Side-chain substitutions in a minibinder against a Bacillaceae UPF0298 protein

A tryptophan, the only one in the target, sits on the beta sheet where this binder docks, alongside several tyrosines and a patch of small residues. The target is UPF0298 protein SAMN05192534_10195 from Bacillaceae, and the binder is a 63-residue minibinder with three helices. All structures and binding outcomes here are computational estimates, and none has been measured.

Target sequence: MFQERAGMAVWLHSVKLARQLRKYGVVHYVSKRMKYAVVYCNKSDIEQTVQSLEALPFVKKVEPSMKPDISTEFSGPVHPREKQFDYNVGI

Starting binder: GLPFTEPLIDFIDLSNIIFMKMLRMGISRREARREIRVLWNAYKDHFPGVNFEQFFREVLALQ

Each round makes one substitution in the current lead and is judged against it, beginning with the starting binder.

1. L2I changes binder Leu2, a loop residue with no lasting contact with the target. As a result of L2I, predicted affinity is neither gained nor lost. Ile2 is just as detached, although the binder shifts and its Asp13 gains a hydrogen bond to the backbone of target Lys67. The starting binder remains the current lead.

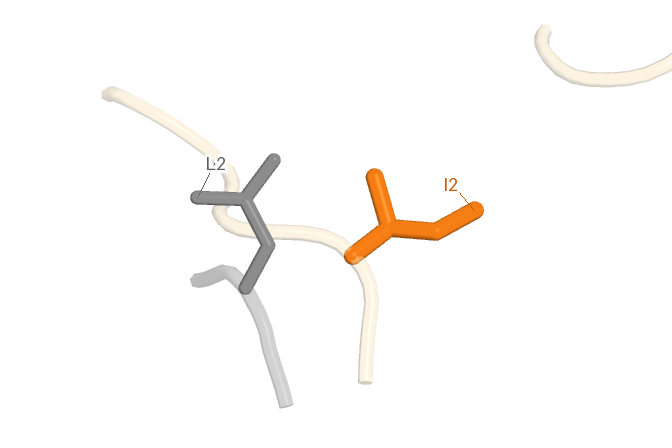
L2I with the old binder laid onto the new pose, the old side chain gray and the new one orange; target residues, otherwise blue, are too distant to be drawn. In every panel, a dashed line is a polar contact in that particular model; a bond that most other predictions lack is treated as absent in the text.

2. L2H puts a polar ring in place of the same unengaged leucine. There is reason to expect that it makes binding neither stronger nor weaker. The pose moves, but His2 finds no steady partner either, which probably explains why both an aliphatic and a polar replacement are tolerated. Leu2 stays.

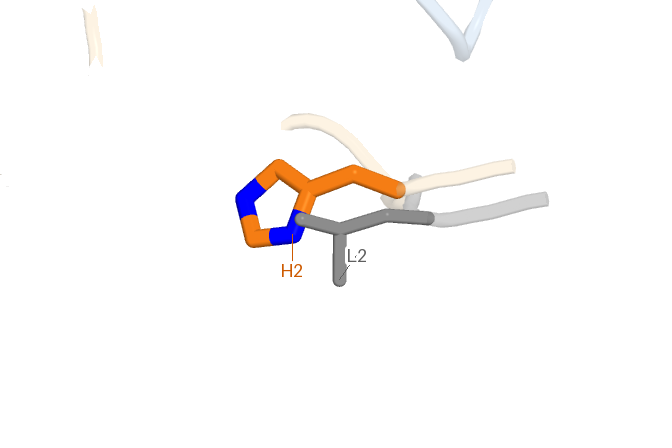
L2H with the old binder laid onto the new pose and no target residue near enough to draw.

3. I18M changes binder Ile18 in helix 1, which rests on target Ala9, Trp11 and Tyr36. If it is made, binding is likely to be much poorer. Met18 keeps Ala9 and Tyr36 and reaches target Val38, but leaves Trp11. The shifted binder brings its Met25 to Trp11 and its Leu39 to Val38, apparently without compensating. A flexible, unbranched chain may fill this spot less snugly than isoleucine, which is retained.

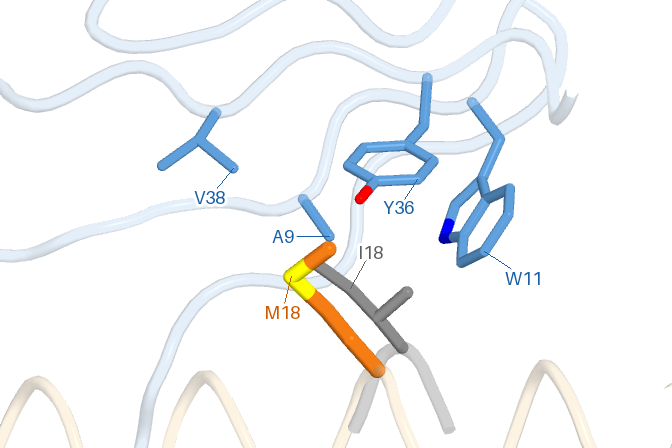
I18M with target Ala9, Trp11, Tyr36 and Val38.

4. I9M replaces binder Ile9, a helix 1 residue lying against target Ile70. Our model estimates that it leaves binding about the same. In the adjusted pose, Met9 gives up Ile70 and only grazes target Lys67 and Arg81, suggesting that the original contact contributes little. The current lead is unchanged.

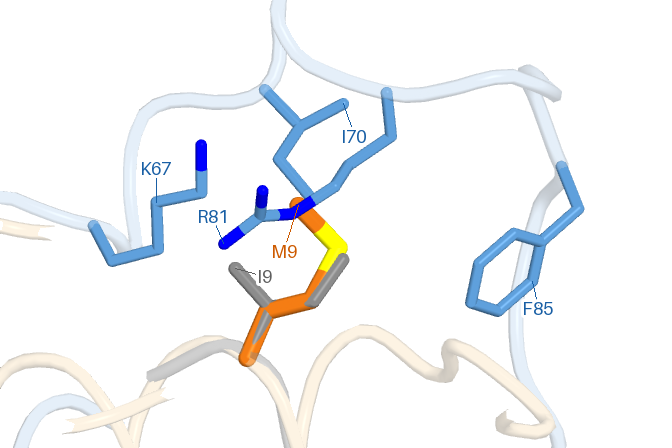
I9M with target Lys67, Ile70, Arg81 and Phe85, the old binder laid onto the new pose.

5. E6P changes binder Glu6, near the start of helix 1, which has no steady target partner. As a result of E6P, predicted affinity is gained. The binder resettles with Pro6 against target His28 and Tyr40, and its Met25 meets target Trp11. Proline is well tolerated in the first turn of a helix, and its nonpolar ring plausibly suits aromatic neighbours better than a carboxylate does. This variant becomes the current lead.

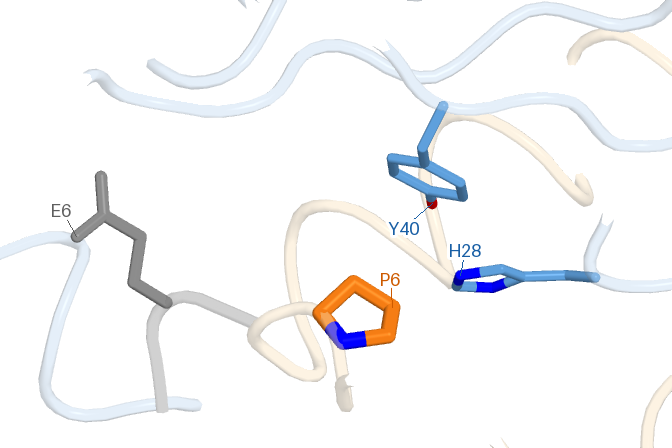
E6P with target His28 and Tyr40, the old binder laid onto the new pose.

6. I18V removes one carbon from binder Ile18, still seated on target Ala9, Trp11 and Tyr36. There is reason to expect that it makes binding weaker. Val18 holds the two aromatics but no longer reaches Ala9, and as the pose shifts, binder Leu14 comes off target Gly7. Valine shares isoleucine's branch at the beta carbon but seems too short to fill the space. Ile18 stays.

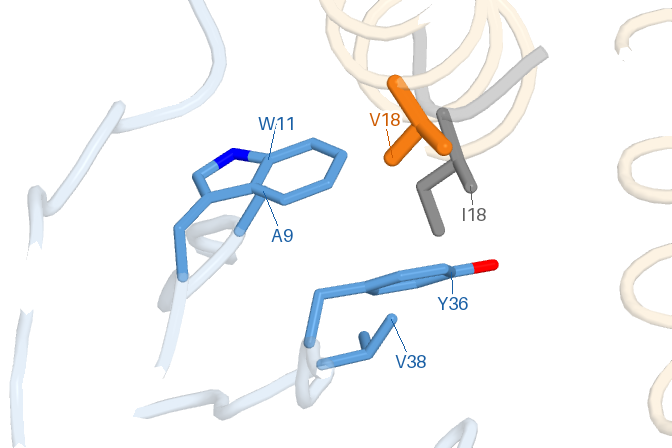
I18V with target Ala9, Trp11, Tyr36 and Val38.

7. I17Y puts an aromatic ring at binder Ile17, which lies in helix 1 against target Glu63 and Ser65. If it is made, binding is likely to be far poorer. Tyr17 keeps only Ser65. Across the interface, binder Ala42 now touches target Tyr29, while binder Glu35 loses its hydrogen bond to that tyrosine. The bulky ring may lever the binder out of its preferred seat, and the substitution is dropped.

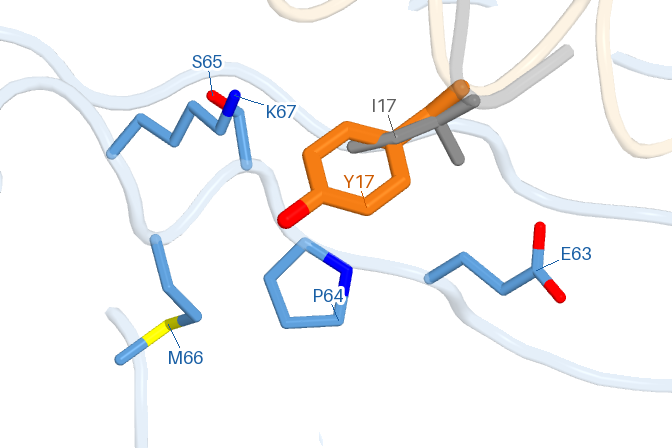
I17Y with target Glu63, Pro64, Ser65, Met66 and Lys67.

8. I18L exchanges binder Ile18, on target Ala9, Trp11 and Tyr36, for its isomer. Our model estimates that this greatly diminishes binding. Leu18 touches the same residues, so its partners alone do not explain the drop. The pose shifts, however, bringing binder Met22 onto Tyr36 and breaking the hydrogen bond from binder Glu35 to target Tyr29. With valine costing less than leucine or methionine, the position appears to prefer beta branching as well as enough bulk. Ile18 is kept.

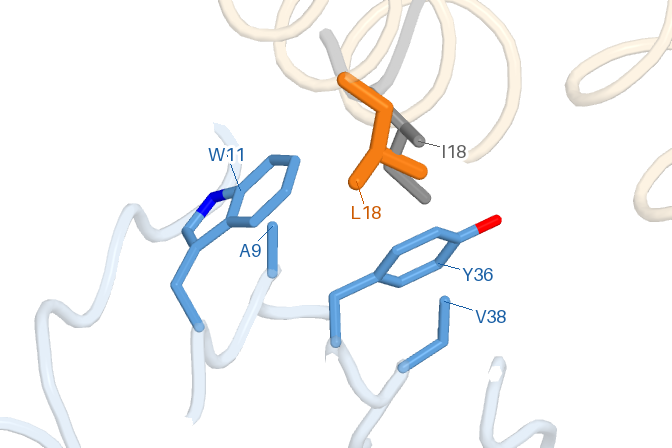
I18L with target Ala9, Trp11, Tyr36 and Val38.

9. I12W enlarges binder Ile12 in helix 1, which touches target Phe85 in the current lead. As a result of I12W, predicted affinity is lost. The binder moves, and Trp12 makes no lasting target contact. The indole may be too large to take up isoleucine's position against the phenyl ring, so the added hydrophobic surface goes unused. Ile12 stays.

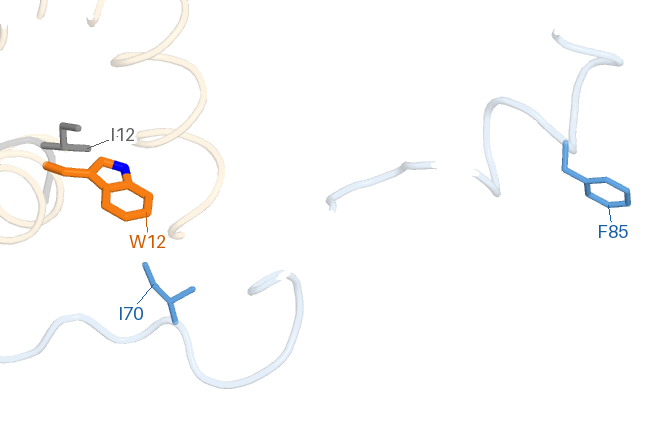
I12W with target Ile70 and Phe85.

10. E35M changes binder Glu35 in helix 2, which hydrogen bonds to target Tyr29, Ser31 and Tyr36, forms a salt bridge with target Arg33, and leans on target Met34 and Tyr36. There is reason to expect that it makes binding weaker. Met35 makes only packing contacts, with Arg33 and Met34, while the shift brings binder Ala42 to Tyr29. Methionine has similar reach but presumably cannot stand in for a carboxylate among these hydroxyl groups. Glu35 is retained.

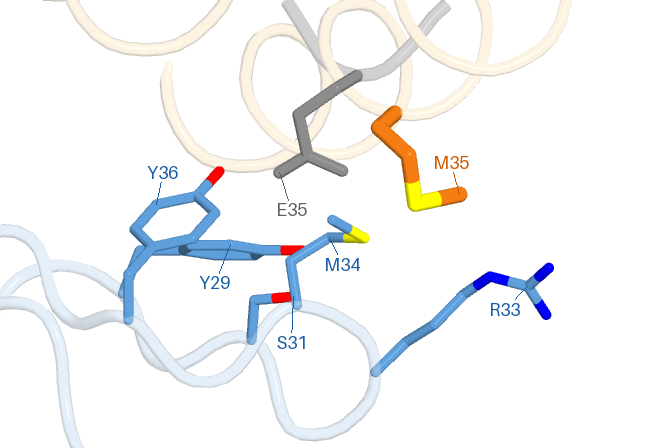
E35M with target Tyr29, Ser31, Arg33, Met34 and Tyr36.

11. Q54Y changes binder Gln54 in helix 3, which makes no consistent target contact. If it is made, binding is likely to be poorer. Tyr54 has no steady partner either, but the pose changes. Binder Asp10 gains a hydrogen bond to the backbone of target Gly7, binder Asp13 takes over from Ile17 in packing against target Ser65, and binder Tyr43 loses a hydrogen bond to target His28. These mixed, indirect changes give no clear cause. Gln54 stays.

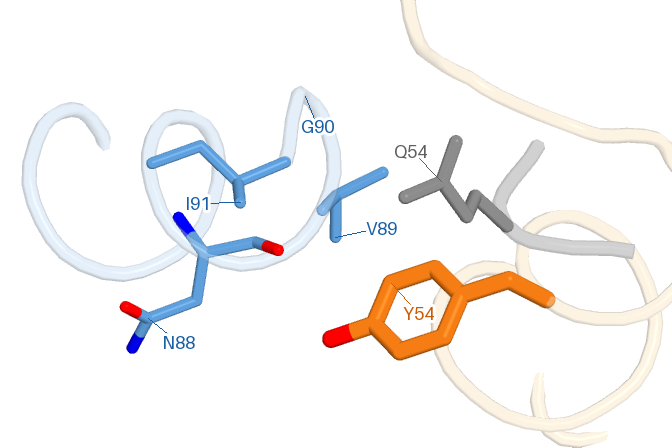
Q54Y with target Asn88, Val89, Gly90 and Ile91.

12. E35I puts a branched hydrocarbon at binder Glu35, the polar partner of target Tyr29, Ser31, Arg33 and Tyr36. Our model estimates that it sharply diminishes binding. No reliable docked arrangement emerges, so new contacts cannot be described. Like methionine, isoleucine lacks the carboxylate, and its shorter, stiffer shape may fit even less well. The current lead keeps Glu35.

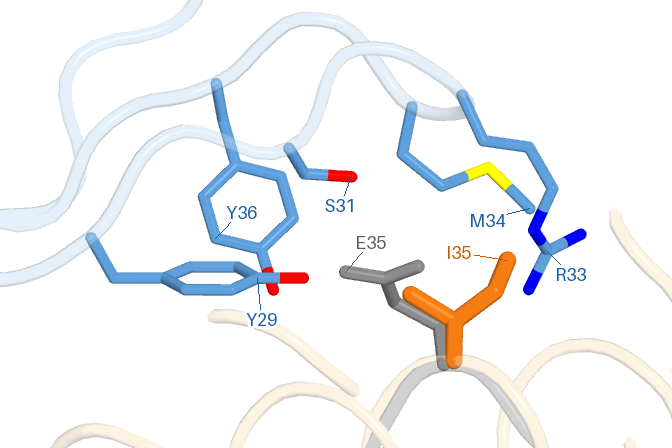
E35I laid onto the earlier design's pose, with target Tyr29, Ser31, Arg33, Met34 and Tyr36.

13. D13R reverses the charge of binder Asp13 in helix 1, which hydrogen bonds to target Ser65 and lies against target Lys67. As a result of D13R, affinity is predicted to be gained. Arg13 itself only brushes Ser65. In the new pose, binder Asp10 hydrogen bonds to the backbone of target Gly7, while binder Met25 leaves target Trp11 and binder Tyr43 loses its hydrogen bond to target His28. The Gly7 bond may help, but it also appears with Q54Y, so the contacts do not settle the reason. Arg13 joins Pro6 in the current lead.

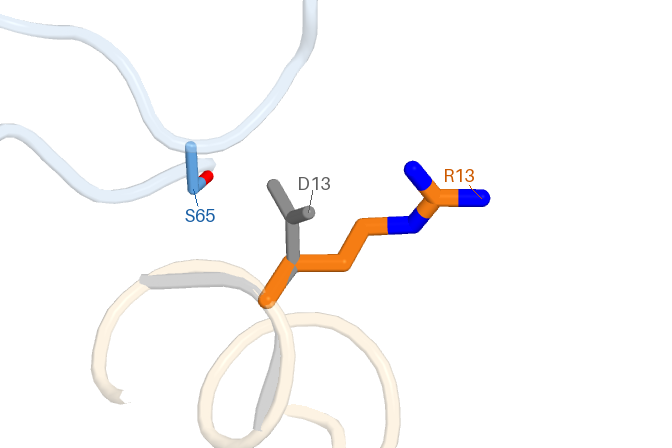
D13R with target Ser65, the old binder laid onto the new pose.

14. Y43M replaces binder Tyr43 in helix 2, which now simply rests against target His28. There is reason to expect that it makes binding much stronger. Met43 keeps His28 and also reaches target Tyr40, while the shift takes binder Phe4 away from target Arg5, His28 and Tyr40. A flexible, sulfur-containing chain often packs well against aromatic rings, and here it probably fits where a rigid tyrosine cannot. Met43 is carried forward.

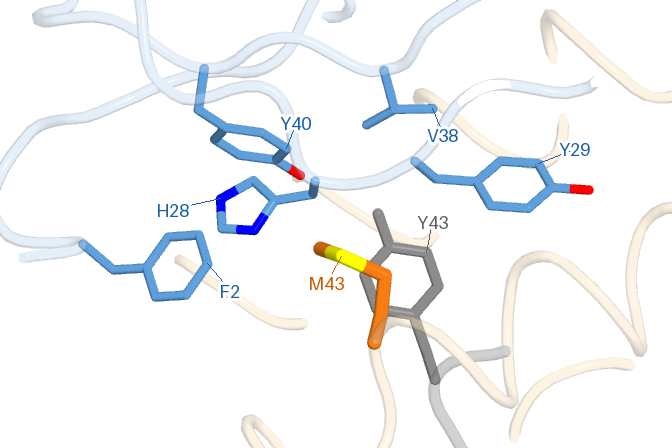
Y43M with target Phe2, His28, Tyr29, Val38 and Tyr40.

15. H46F changes binder His46 in helix 2, which touches target Phe2. If it is made, binding is likely to be comparable. Phe46 lies against target His28 instead, and the altered pose returns binder Phe4 to target Arg5 and binder Pro6 to target His28 and Tyr40. This looks like an even trade between packing arrangements, and His46 stays.

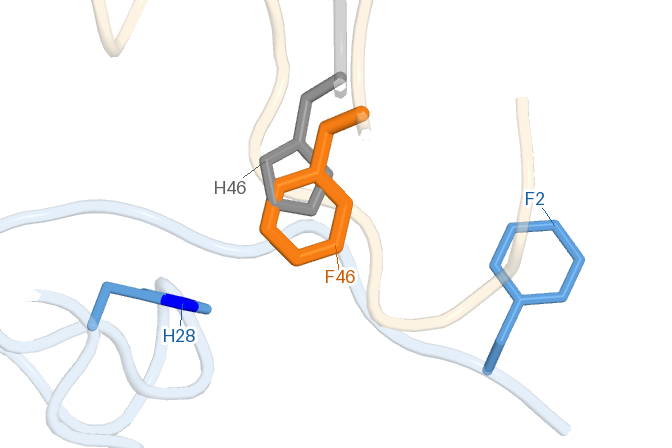
H46F with target Phe2 and His28.

16. E31F replaces binder Glu31 in helix 2, which forms a salt bridge with target Arg33. Our model estimates that it does not appreciably change binding. Phe31 only skims Arg33, and binder Ile9 picks up target Ile91. The salt bridge may be worth little, as is common for ion pairs exposed to water, or the new contact may offset its loss. Glu31 remains.

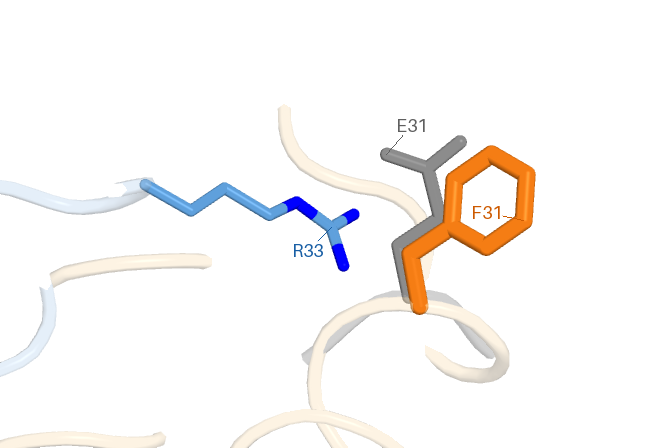
E31F with target Arg33.

17. K21R changes binder Lys21 in helix 1, which lies along target Trp11 and forms a salt bridge with target Glu63. As a result of K21R, predicted affinity is neither gained nor lost. Arg21 keeps both interactions and adds packing against target Lys61, but its positive charge comes near target Lys60, and binder Leu14 loses touch with target Tyr40. The effects plausibly cancel, and Lys21 stays.

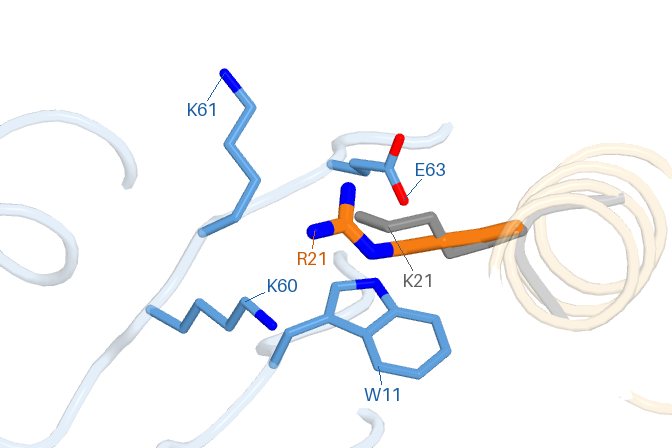
K21R with target Trp11, Lys60, Lys61 and Glu63.

The best design overall carries E6P, D13R and Y43M, and it is predicted to bind far better than the starting binder, with a confidently modelled interface.

Final binder: GLPFTPPLIDFIRLSNIIFMKMLRMGISRREARREIRVLWNAMKDHFPGVNFEQFFREVLALQ

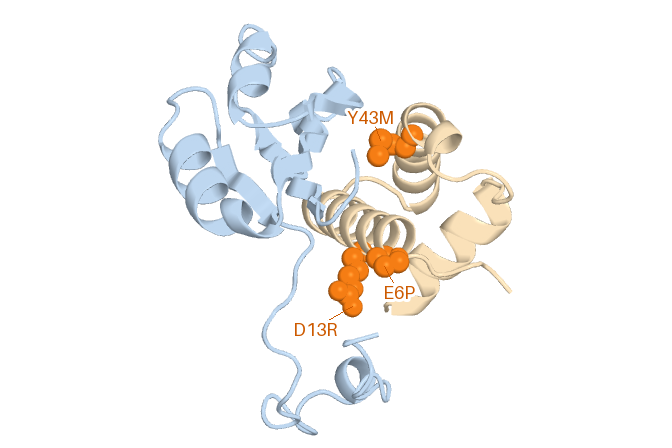
The whole final complex, with the target pale blue, the binder pale orange and the side chains from E6P, D13R and Y43M as orange spheres.

For this target, the predictions favor a closely fitted hydrophobic centre with polar anchors around it. In binder helix 1, Leu14 covers the sheet around target Gly7, Ala9, Val38 and Tyr40, while Ile18 fits target Ala9, Trp11 and Tyr36 better than valine, leucine or methionine does. On either side, binder Asp10 hydrogen bonds to target Gly7, Tyr40 and Ser65, and a lysine or arginine at binder position 21 spans target Trp11 and Glu63. Asp10 and Leu14 are never varied, so their importance is inferred from contacts alone.

In binder helix 2, the predictions favor glutamate at position 35 for the hydroxyls of target Tyr29, Ser31 and Tyr36, and flexible methionine at position 43 for the rings of target His28 and Tyr40. They also prefer proline at binder position 6 and arginine at 13, although neither holds a steady contact in the final model. Binder positions 2, 9, 31 and 46 tolerate the replacements tried. What the predictions advise against is reshaping binder Ile18, making Glu35 hydrophobic, or placing large aromatics at binder positions 12, 17 and 54.